The target was a reverse transcriptase-like protein from the Terrabacteria group, possibly a single domain of it: MKPLEVFTSTAFRDRKAGVGIVIRSSGQTVRVVRRPVGAHSRAEAAYRALLHGVWKARGTGARQIRVYSDNPDIVDQLTGRSEVPAELVGLYLQTRAILNAYRWSAVEHLPRERNAEAALAAFEALDQEASEPDLEMDDLDTLPLFSTSSTTR

The starting design was a 69-residue minibinder: EDYFIYDIIDDLLFDFMERIFDRANRIYVRLKKSSKDDPENRRDISRIERLLLLLYLLFVRFFSRFFRA

The two are predicted to dock like this:
Amino acid sequence: MKPLEVFTSTAFRDRKAGVGIVIRSSGQTVRVVRRPVGAHSRAEAAYRALLHGVWKARGTGARQIRVYSDNPDIVDQLTGRSEVPAELVGLYLQTRAILNAYRWSAVEHLPRERNAEAALAAFEALDQEASEPDLEMDDLDTLPLFSTSSTTR
Amino acid sequence: EDYFIYDIIDDLLFDFMERIFDRANRIYVRLKKSSKDDPENRRDISRIERLLLLLYLLFVRFFSRFFRA
């Protein structure tokens, strides 16, 4: 019994990202997802790609997955080799919750040059319109330049 | 057509769950940035950490029910 393979990549530019997801069953591409998203960082974009990929893979009925990312930092975080920054905890927890729902799952790093189909999908998605991330709500509500400047960091 | 409508509903559910976690996480980040030696702020951080853990556990149970059955 072979795990479903989920390849994820991003293209990131100025708070916009393209998410590329390629799902393969027994070496055959069965789904390609191209999604423009807003993201504050490359790491956030990579989490959103991986999170969406593991979500979509459940829709195929697969019980076992092997998910690849070309962002080594999020792979280290998801496999317990490094701490998760506070900004990424929500994405981390969502991703772990979905991974834990599979009968078996693994998260692995794959260099970008070996992740070409997902990387191309990500570049294609970047050229589509993408929403900015929800930074504006923080700016409007807290006035972040002036918020709690009296407190110690 | 059946698969198309399920994809739309599936994407809407994903977006909804993602936004719930995003909102909870933004509160967490704000509290962490403002938390130094303030005991009330440290208590609020503990509460939001427990909320994030609760959301995680509910999310796991939700997915286990729909994806394993």

The site lay mainly on two helical stretches of the target, R48 to R58 and A86 to A101. It offered nonpolar surface around L51, W55, A97 and I98, bordered by the basic R31, R48, K56 and R58. The binder's first helix ran from target R31 past W55 to A86, while its second lay against L93 to I98. All structures and binding outcomes here were predicted by a model, and none was measured.

## Step 1: V60->L

Binder V60, in the second helix, touched only target A97. The swap was likely an improvement in predicted binding, and the variant became the parent sequence. L60 kept A97 and reached target N100 and A101, suggesting that the longer nonpolar side chain covered surface valine had left open.

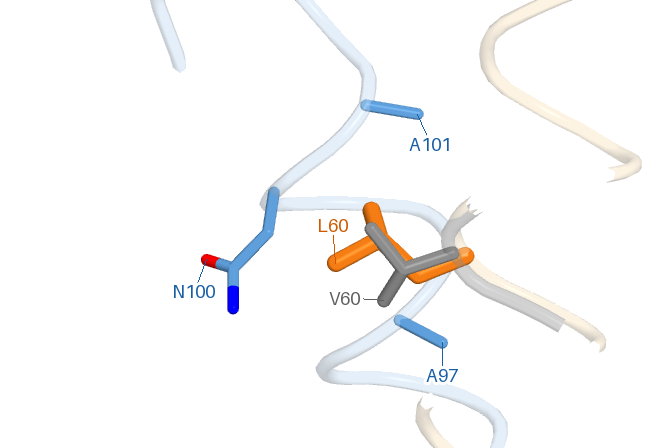
V60->L beside target A97, N100 and A101, with the old side chain gray, the new one orange and target residues blue. Each close-up shows one of several predicted models, with close polar atoms joined by dashes; only those that persist from model to model count as bonds in the text.

## Step 2: L55->V

Binder L55, also in the second helix, had no lasting contact with the target. Against the parent sequence, the variant was predicted to bind more weakly. V55 made no steady contact either, but the binder shifted and its D10 lost a salt bridge to target R58. Valine suits helices less well than leucine, so the cause may have been internal.

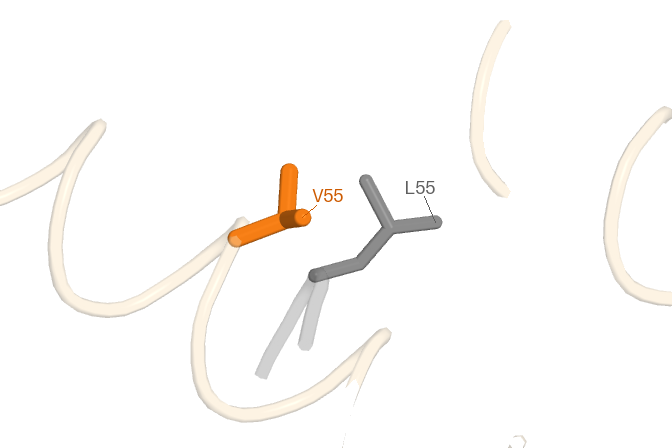
L55->V, with no target residue near enough to draw.

## Step 3: M17->Q, F21->Y, F59->S, F63->R

Binder M17 grazed target Q94, and F21 rested on G90, L93 and Q94. Binder F59 and F63 shared target W55 and I98, among other neighbors. With these swaps, the modelled interaction was severely undermined, and the binder could not be placed reliably. Adding polarity and charge to a nonpolar core was a plausible cause, though no swap was isolated.

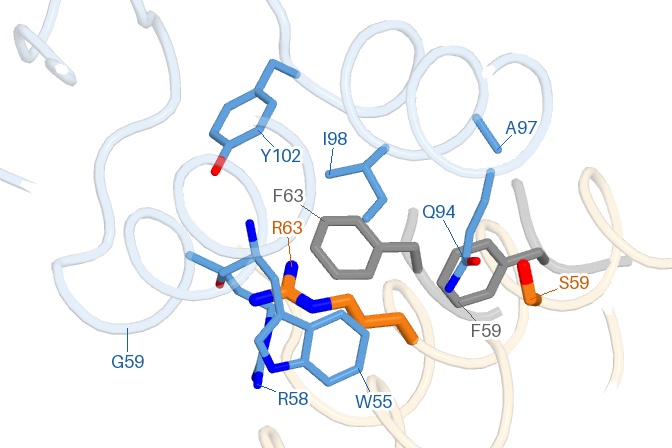
F63->R and F59->S laid onto the parent's pose, near target W55, R58, A97 and I98.

## Step 4: D10->E, D11->E, E18->D, R68->P

Binder D10 hydrogen-bonded to target W55 and paired with K56 and R58. Binder D11 paired with target K56, E18 paired with R48, and R68 brushed R63. The set was likely a setback for predicted binding. E11 and D18 kept their salt bridges, but E10 only skimmed W55 and P68 lost touch. Side-chain length may have mattered at position 10, even with charge preserved.

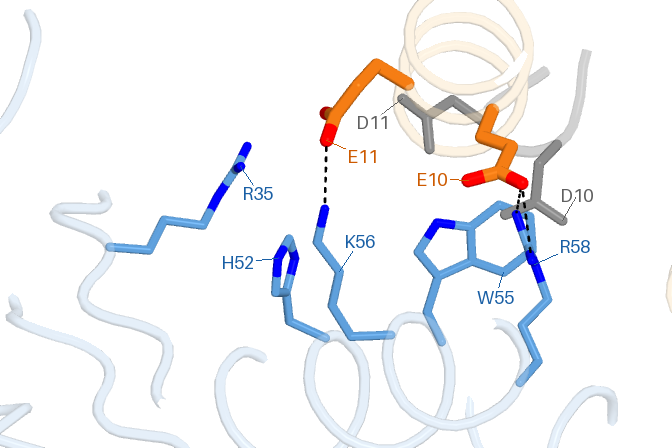
D10->E and D11->E near target W55, K56 and R58.

## Step 5: Y56->I

Binder Y56 lay across target L93, R96 and A97 and hydrogen-bonded to N100. The variant was expected to bind less tightly than the parent sequence. I56 touched target L93, Q94 and A97 but missed R96 and N100, probably for want of tyrosine's reach and hydroxyl.

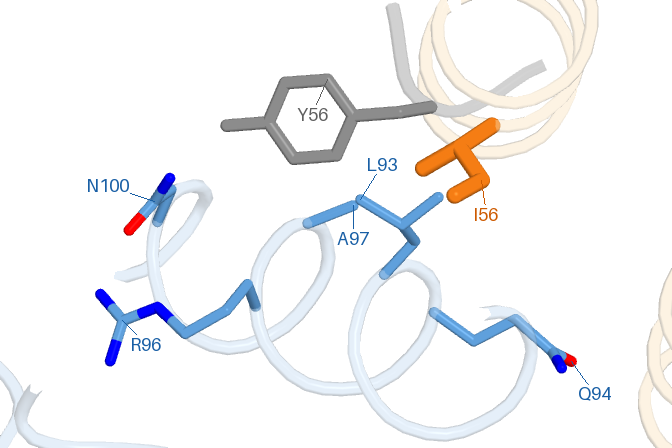
Y56->I beside target L93, Q94, R96, A97 and N100.

## Step 6: E18->M, D22->E, K33->P, R68->Y

Binder E18 and D22 both formed salt bridges with target R48. Binder K33 had no regular partner, and R68 brushed target R63. The swaps badly undermined the predicted interaction, leaving no trustworthy pose. Proline may have disrupted the first helix, or the changes around R48 may have contributed.

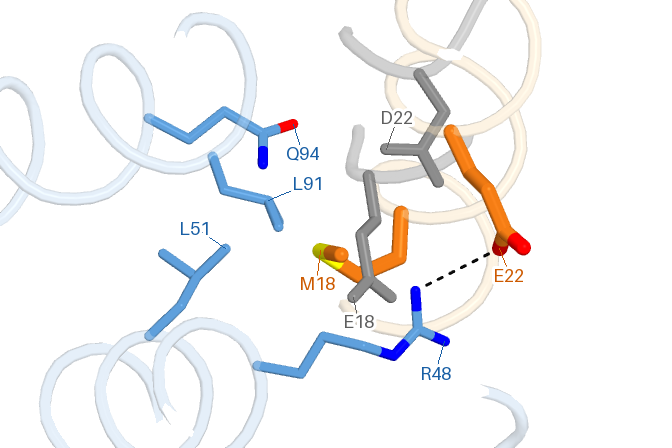
E18->M and D22->E near target R48, L51, L91 and Q94.

## Step 7: V29->R

Binder V29 sat against target A86 and E87. The swap was likely a major setback for predicted binding. R29 left both and only grazed target M137, while the binder moved and its F21 came off G90 and L93. Arginine was perhaps too long for this snug spot, despite the acidic E87 nearby.

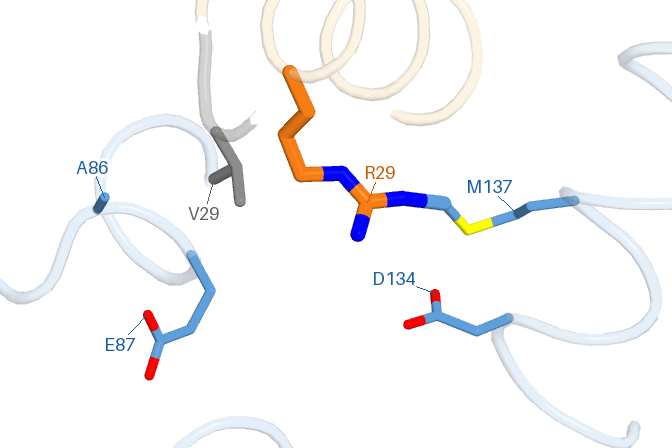
V29->R with target A86, E87, D134 and M137.

## Step 8: D11->Y, F14->L, Y28->A, L60->Y

Binder D11 paired with target K56, and F14 nestled against L51, H52 and W55. Binder Y28 covered target A86 and V89, and L60 covered A97, N100 and A101. The variant was predicted to bind far more weakly, with no dependable placement. A lost charge pair, lost aromatic packing or crowding at position 60 could each have been responsible.

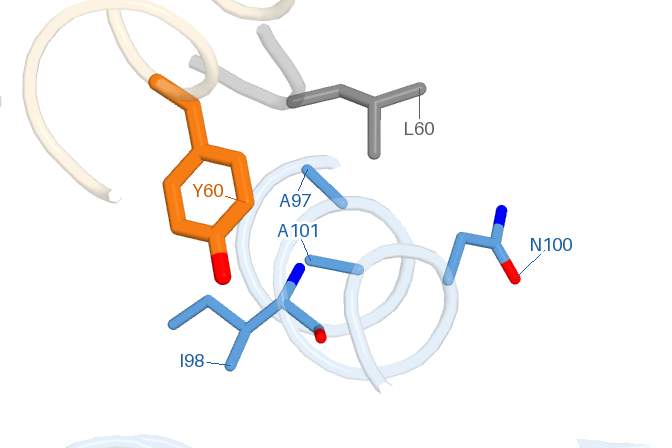
L60->Y laid onto the parent's pose, beside target A97, I98, N100 and A101.

## Step 9: K33->L

Binder K33, late in the first helix, made no persistent target contact. After the swap, the computed interaction was sharply undermined. L33 found no partner either, yet the pose changed, separating binder D10 from target R58 and binder F21 from G90 and L93. The contacts at position 33 did not explain this.

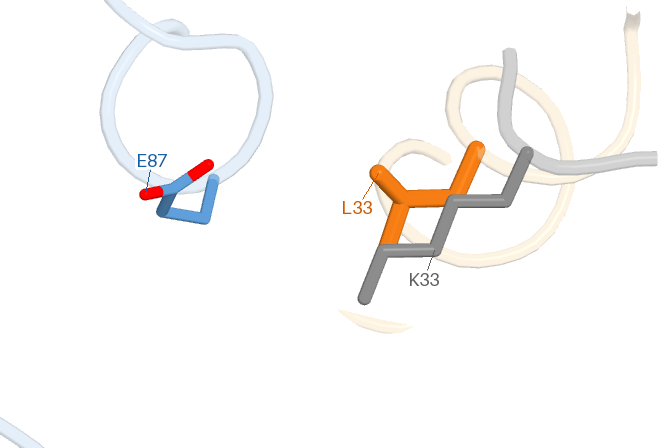
K33->L with target E87.

## Step 10: Y3->R, D10->S, F21->A, K36->D

Binder Y3 and K36 had no steady partners. Binder D10 engaged target W55, K56 and R58, while F21 covered G90, L93 and Q94. The combination was likely a large setback for modelled binding. In a shifted pose, S10 still hydrogen-bonded to W55 but lacked the salt bridges, and A21 retained only Q94. Losing charge and bulk at these anchors may have loosened the helix.

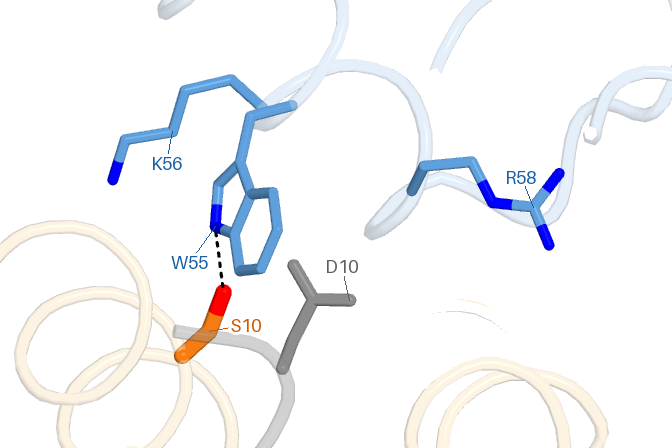
D10->S beside target W55, K56 and R58.

## Step 11: N25->Q

Binder N25 hydrogen-bonded to the backbone of target A86, E87 and G90. Compared with the parent sequence, the variant had weaker predicted binding. Q25 bonded to the backbone of E87, V89 and G90 instead, and added packing on E87 and L88. The shorter amide apparently fitted better, although the contacts alone did not show why.

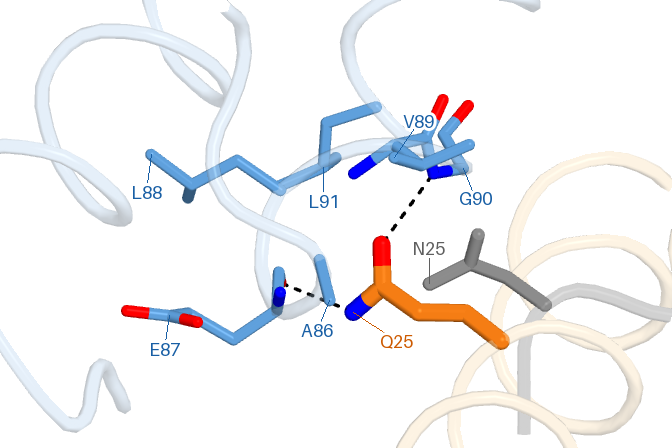
N25->Q along target A86 to L91.

## Step 12: D10->E, E18->L, F21->L, Y56->L

Binder D10 held target W55, K56 and R58, and E18 paired with R48. Binder F21 and Y56 lined the target helix from G90 to N100. These swaps greatly undermined the predicted interaction. The binder repositioned, with E10 losing target R58, L18 only skimming R48, and L56 missing L93, R96 and N100. The leucines probably could not replace the polar links and broad rings.

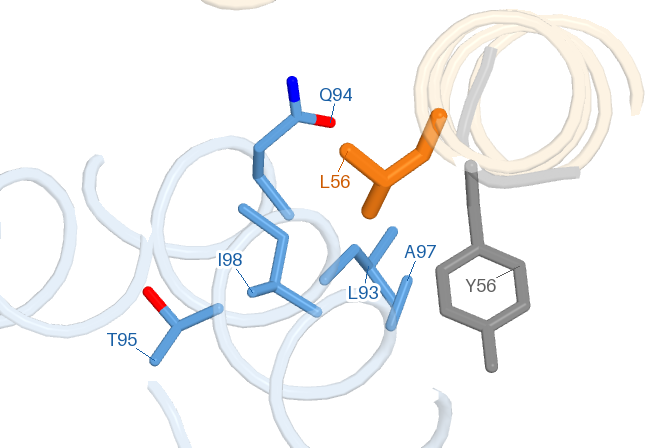
Y56->L near target L93, Q94 and A97, with the old binder laid onto the new pose.

## Step 13: D7->E, E18->Q, F63->L, R68->Q

Binder D7 only just reached target R31 and K56, and E18 paired with R48. Binder F63 touched target W55, R58, I98 and A101, and R68 brushed R63. The set was likely an improvement in predicted binding, and it became the new parent sequence.

E7 formed salt bridges with target R31 and K56, plausibly through its extra length. Q18 hydrogen-bonded to R48 and leaned on L51. L63 traded R58 for A97 while staying in the nonpolar patch, and Q68 remained marginal. No swap could be credited alone.

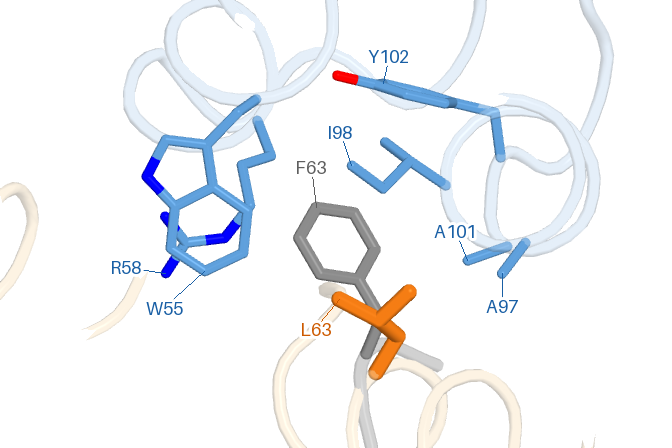
F63->L among target W55, R58, A97, I98 and A101.

## Step 14: E7->D, F14->N, N25->V, L63->P

Binder E7 paired with target R31 and K56, and N25 bonded to the backbone of A86, E87 and G90. Binder F14 and L63 both met target W55. The variant was predicted to bind much more weakly, and no convincing pose emerged. Valine has no side-chain hydrogen bonds to offer, asparagine little nonpolar surface, and proline breaks helices, so several causes were possible.

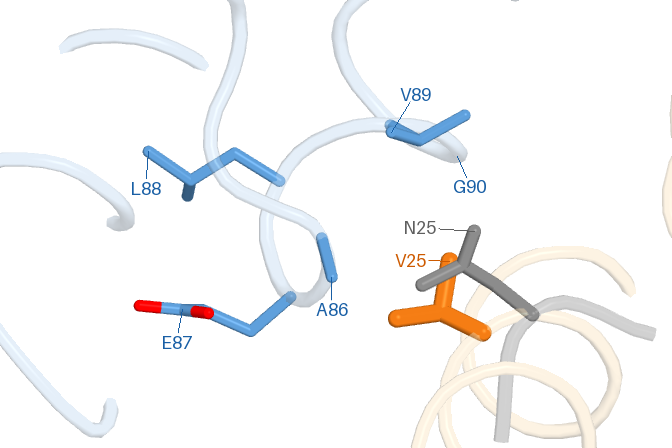
N25->V beside target A86 to G90.

## Step 15: Y56->T

Binder Y56 still spanned target L93, R96 and A97 and bonded to N100. With threonine there, the modelled interaction was undermined. T56 scarcely reached L93 and A97, and binder L52 and L60 also lost contacts along that helix. A hydroxyl on so short a side chain seemed no substitute for tyrosine.

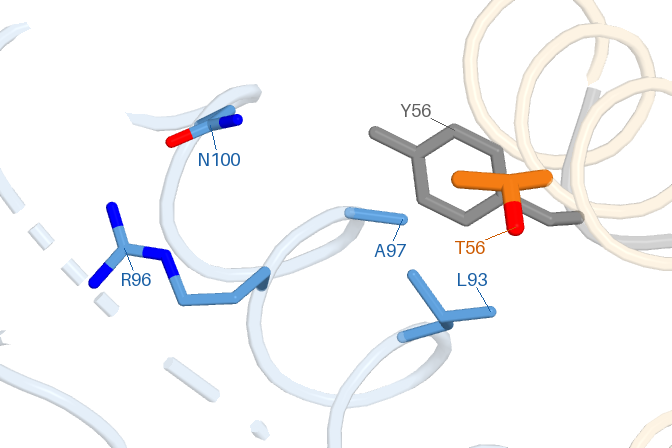
Y56->T beside target L93, R96, A97 and N100.

## Step 16: R26->E, Y56->T, F66->L, F67->R

Binder R26 and F66 lacked stable target contacts. Binder Y56 lay along target L93 to N100, and F67, in the tail, rested on R58, A101 and Y102. Together the swaps were likely a severe setback for predicted binding. The pose moved, T56 kept only A97, and R67 turned to target G59. The drop exceeded that of Y56->T alone, so the other swaps probably added to it, perhaps by placing arginine near target R58.

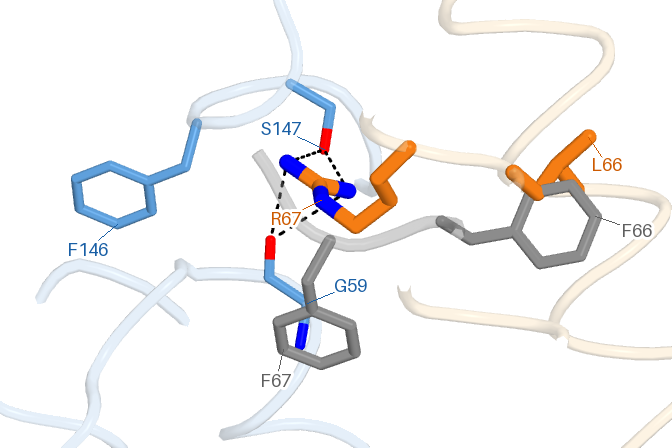
F67->R and F66->L with target G59, F146 and S147, the old binder laid onto the new pose.

## What the target wanted

The best design came from step 13 and carried D7->E, E18->Q, V60->L, F63->L and R68->Q. It was predicted to bind better than the start, with a confidently modelled interface.

Its sequence was: EDYFIYEIIDDLLFDFMQRIFDRANRIYVRLKKSSKDDPENRRDISRIERLLLLLYLLFLRFLSRFFQA

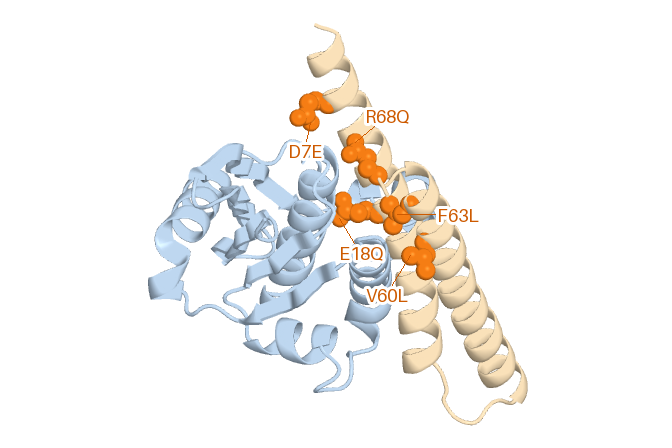
The final complex, with the target pale blue, the binder pale orange and side chains changed from the start as orange spheres.

The predictions favored a nonpolar center, with binder L13, F14, F59 and L63 covering the patch around target W55 and I98, and F67 at its edge. Acidic binder residues at 7, 10, 11, 15 and 22 met the target's basic rim, while neutral glutamine served at 18. Much of this rested on modelled contacts and grouped swaps.

Single swaps gave clearer guidance. Along the target's A86 to A101 stretch, the predictions preferred binder asparagine at 25 for backbone hydrogen bonds, compact valine at 29, long aromatic tyrosine at 56 and leucine at 60. Binder F21 and Y28 supplied further packing there.

The predictions argued against shrinking binder Y56, lengthening N25 or putting arginine at 29. Sets that introduced proline or made the core polar also fared poorly. Even binder K33 and L55, which had no steady target contact, could not be assumed free to change.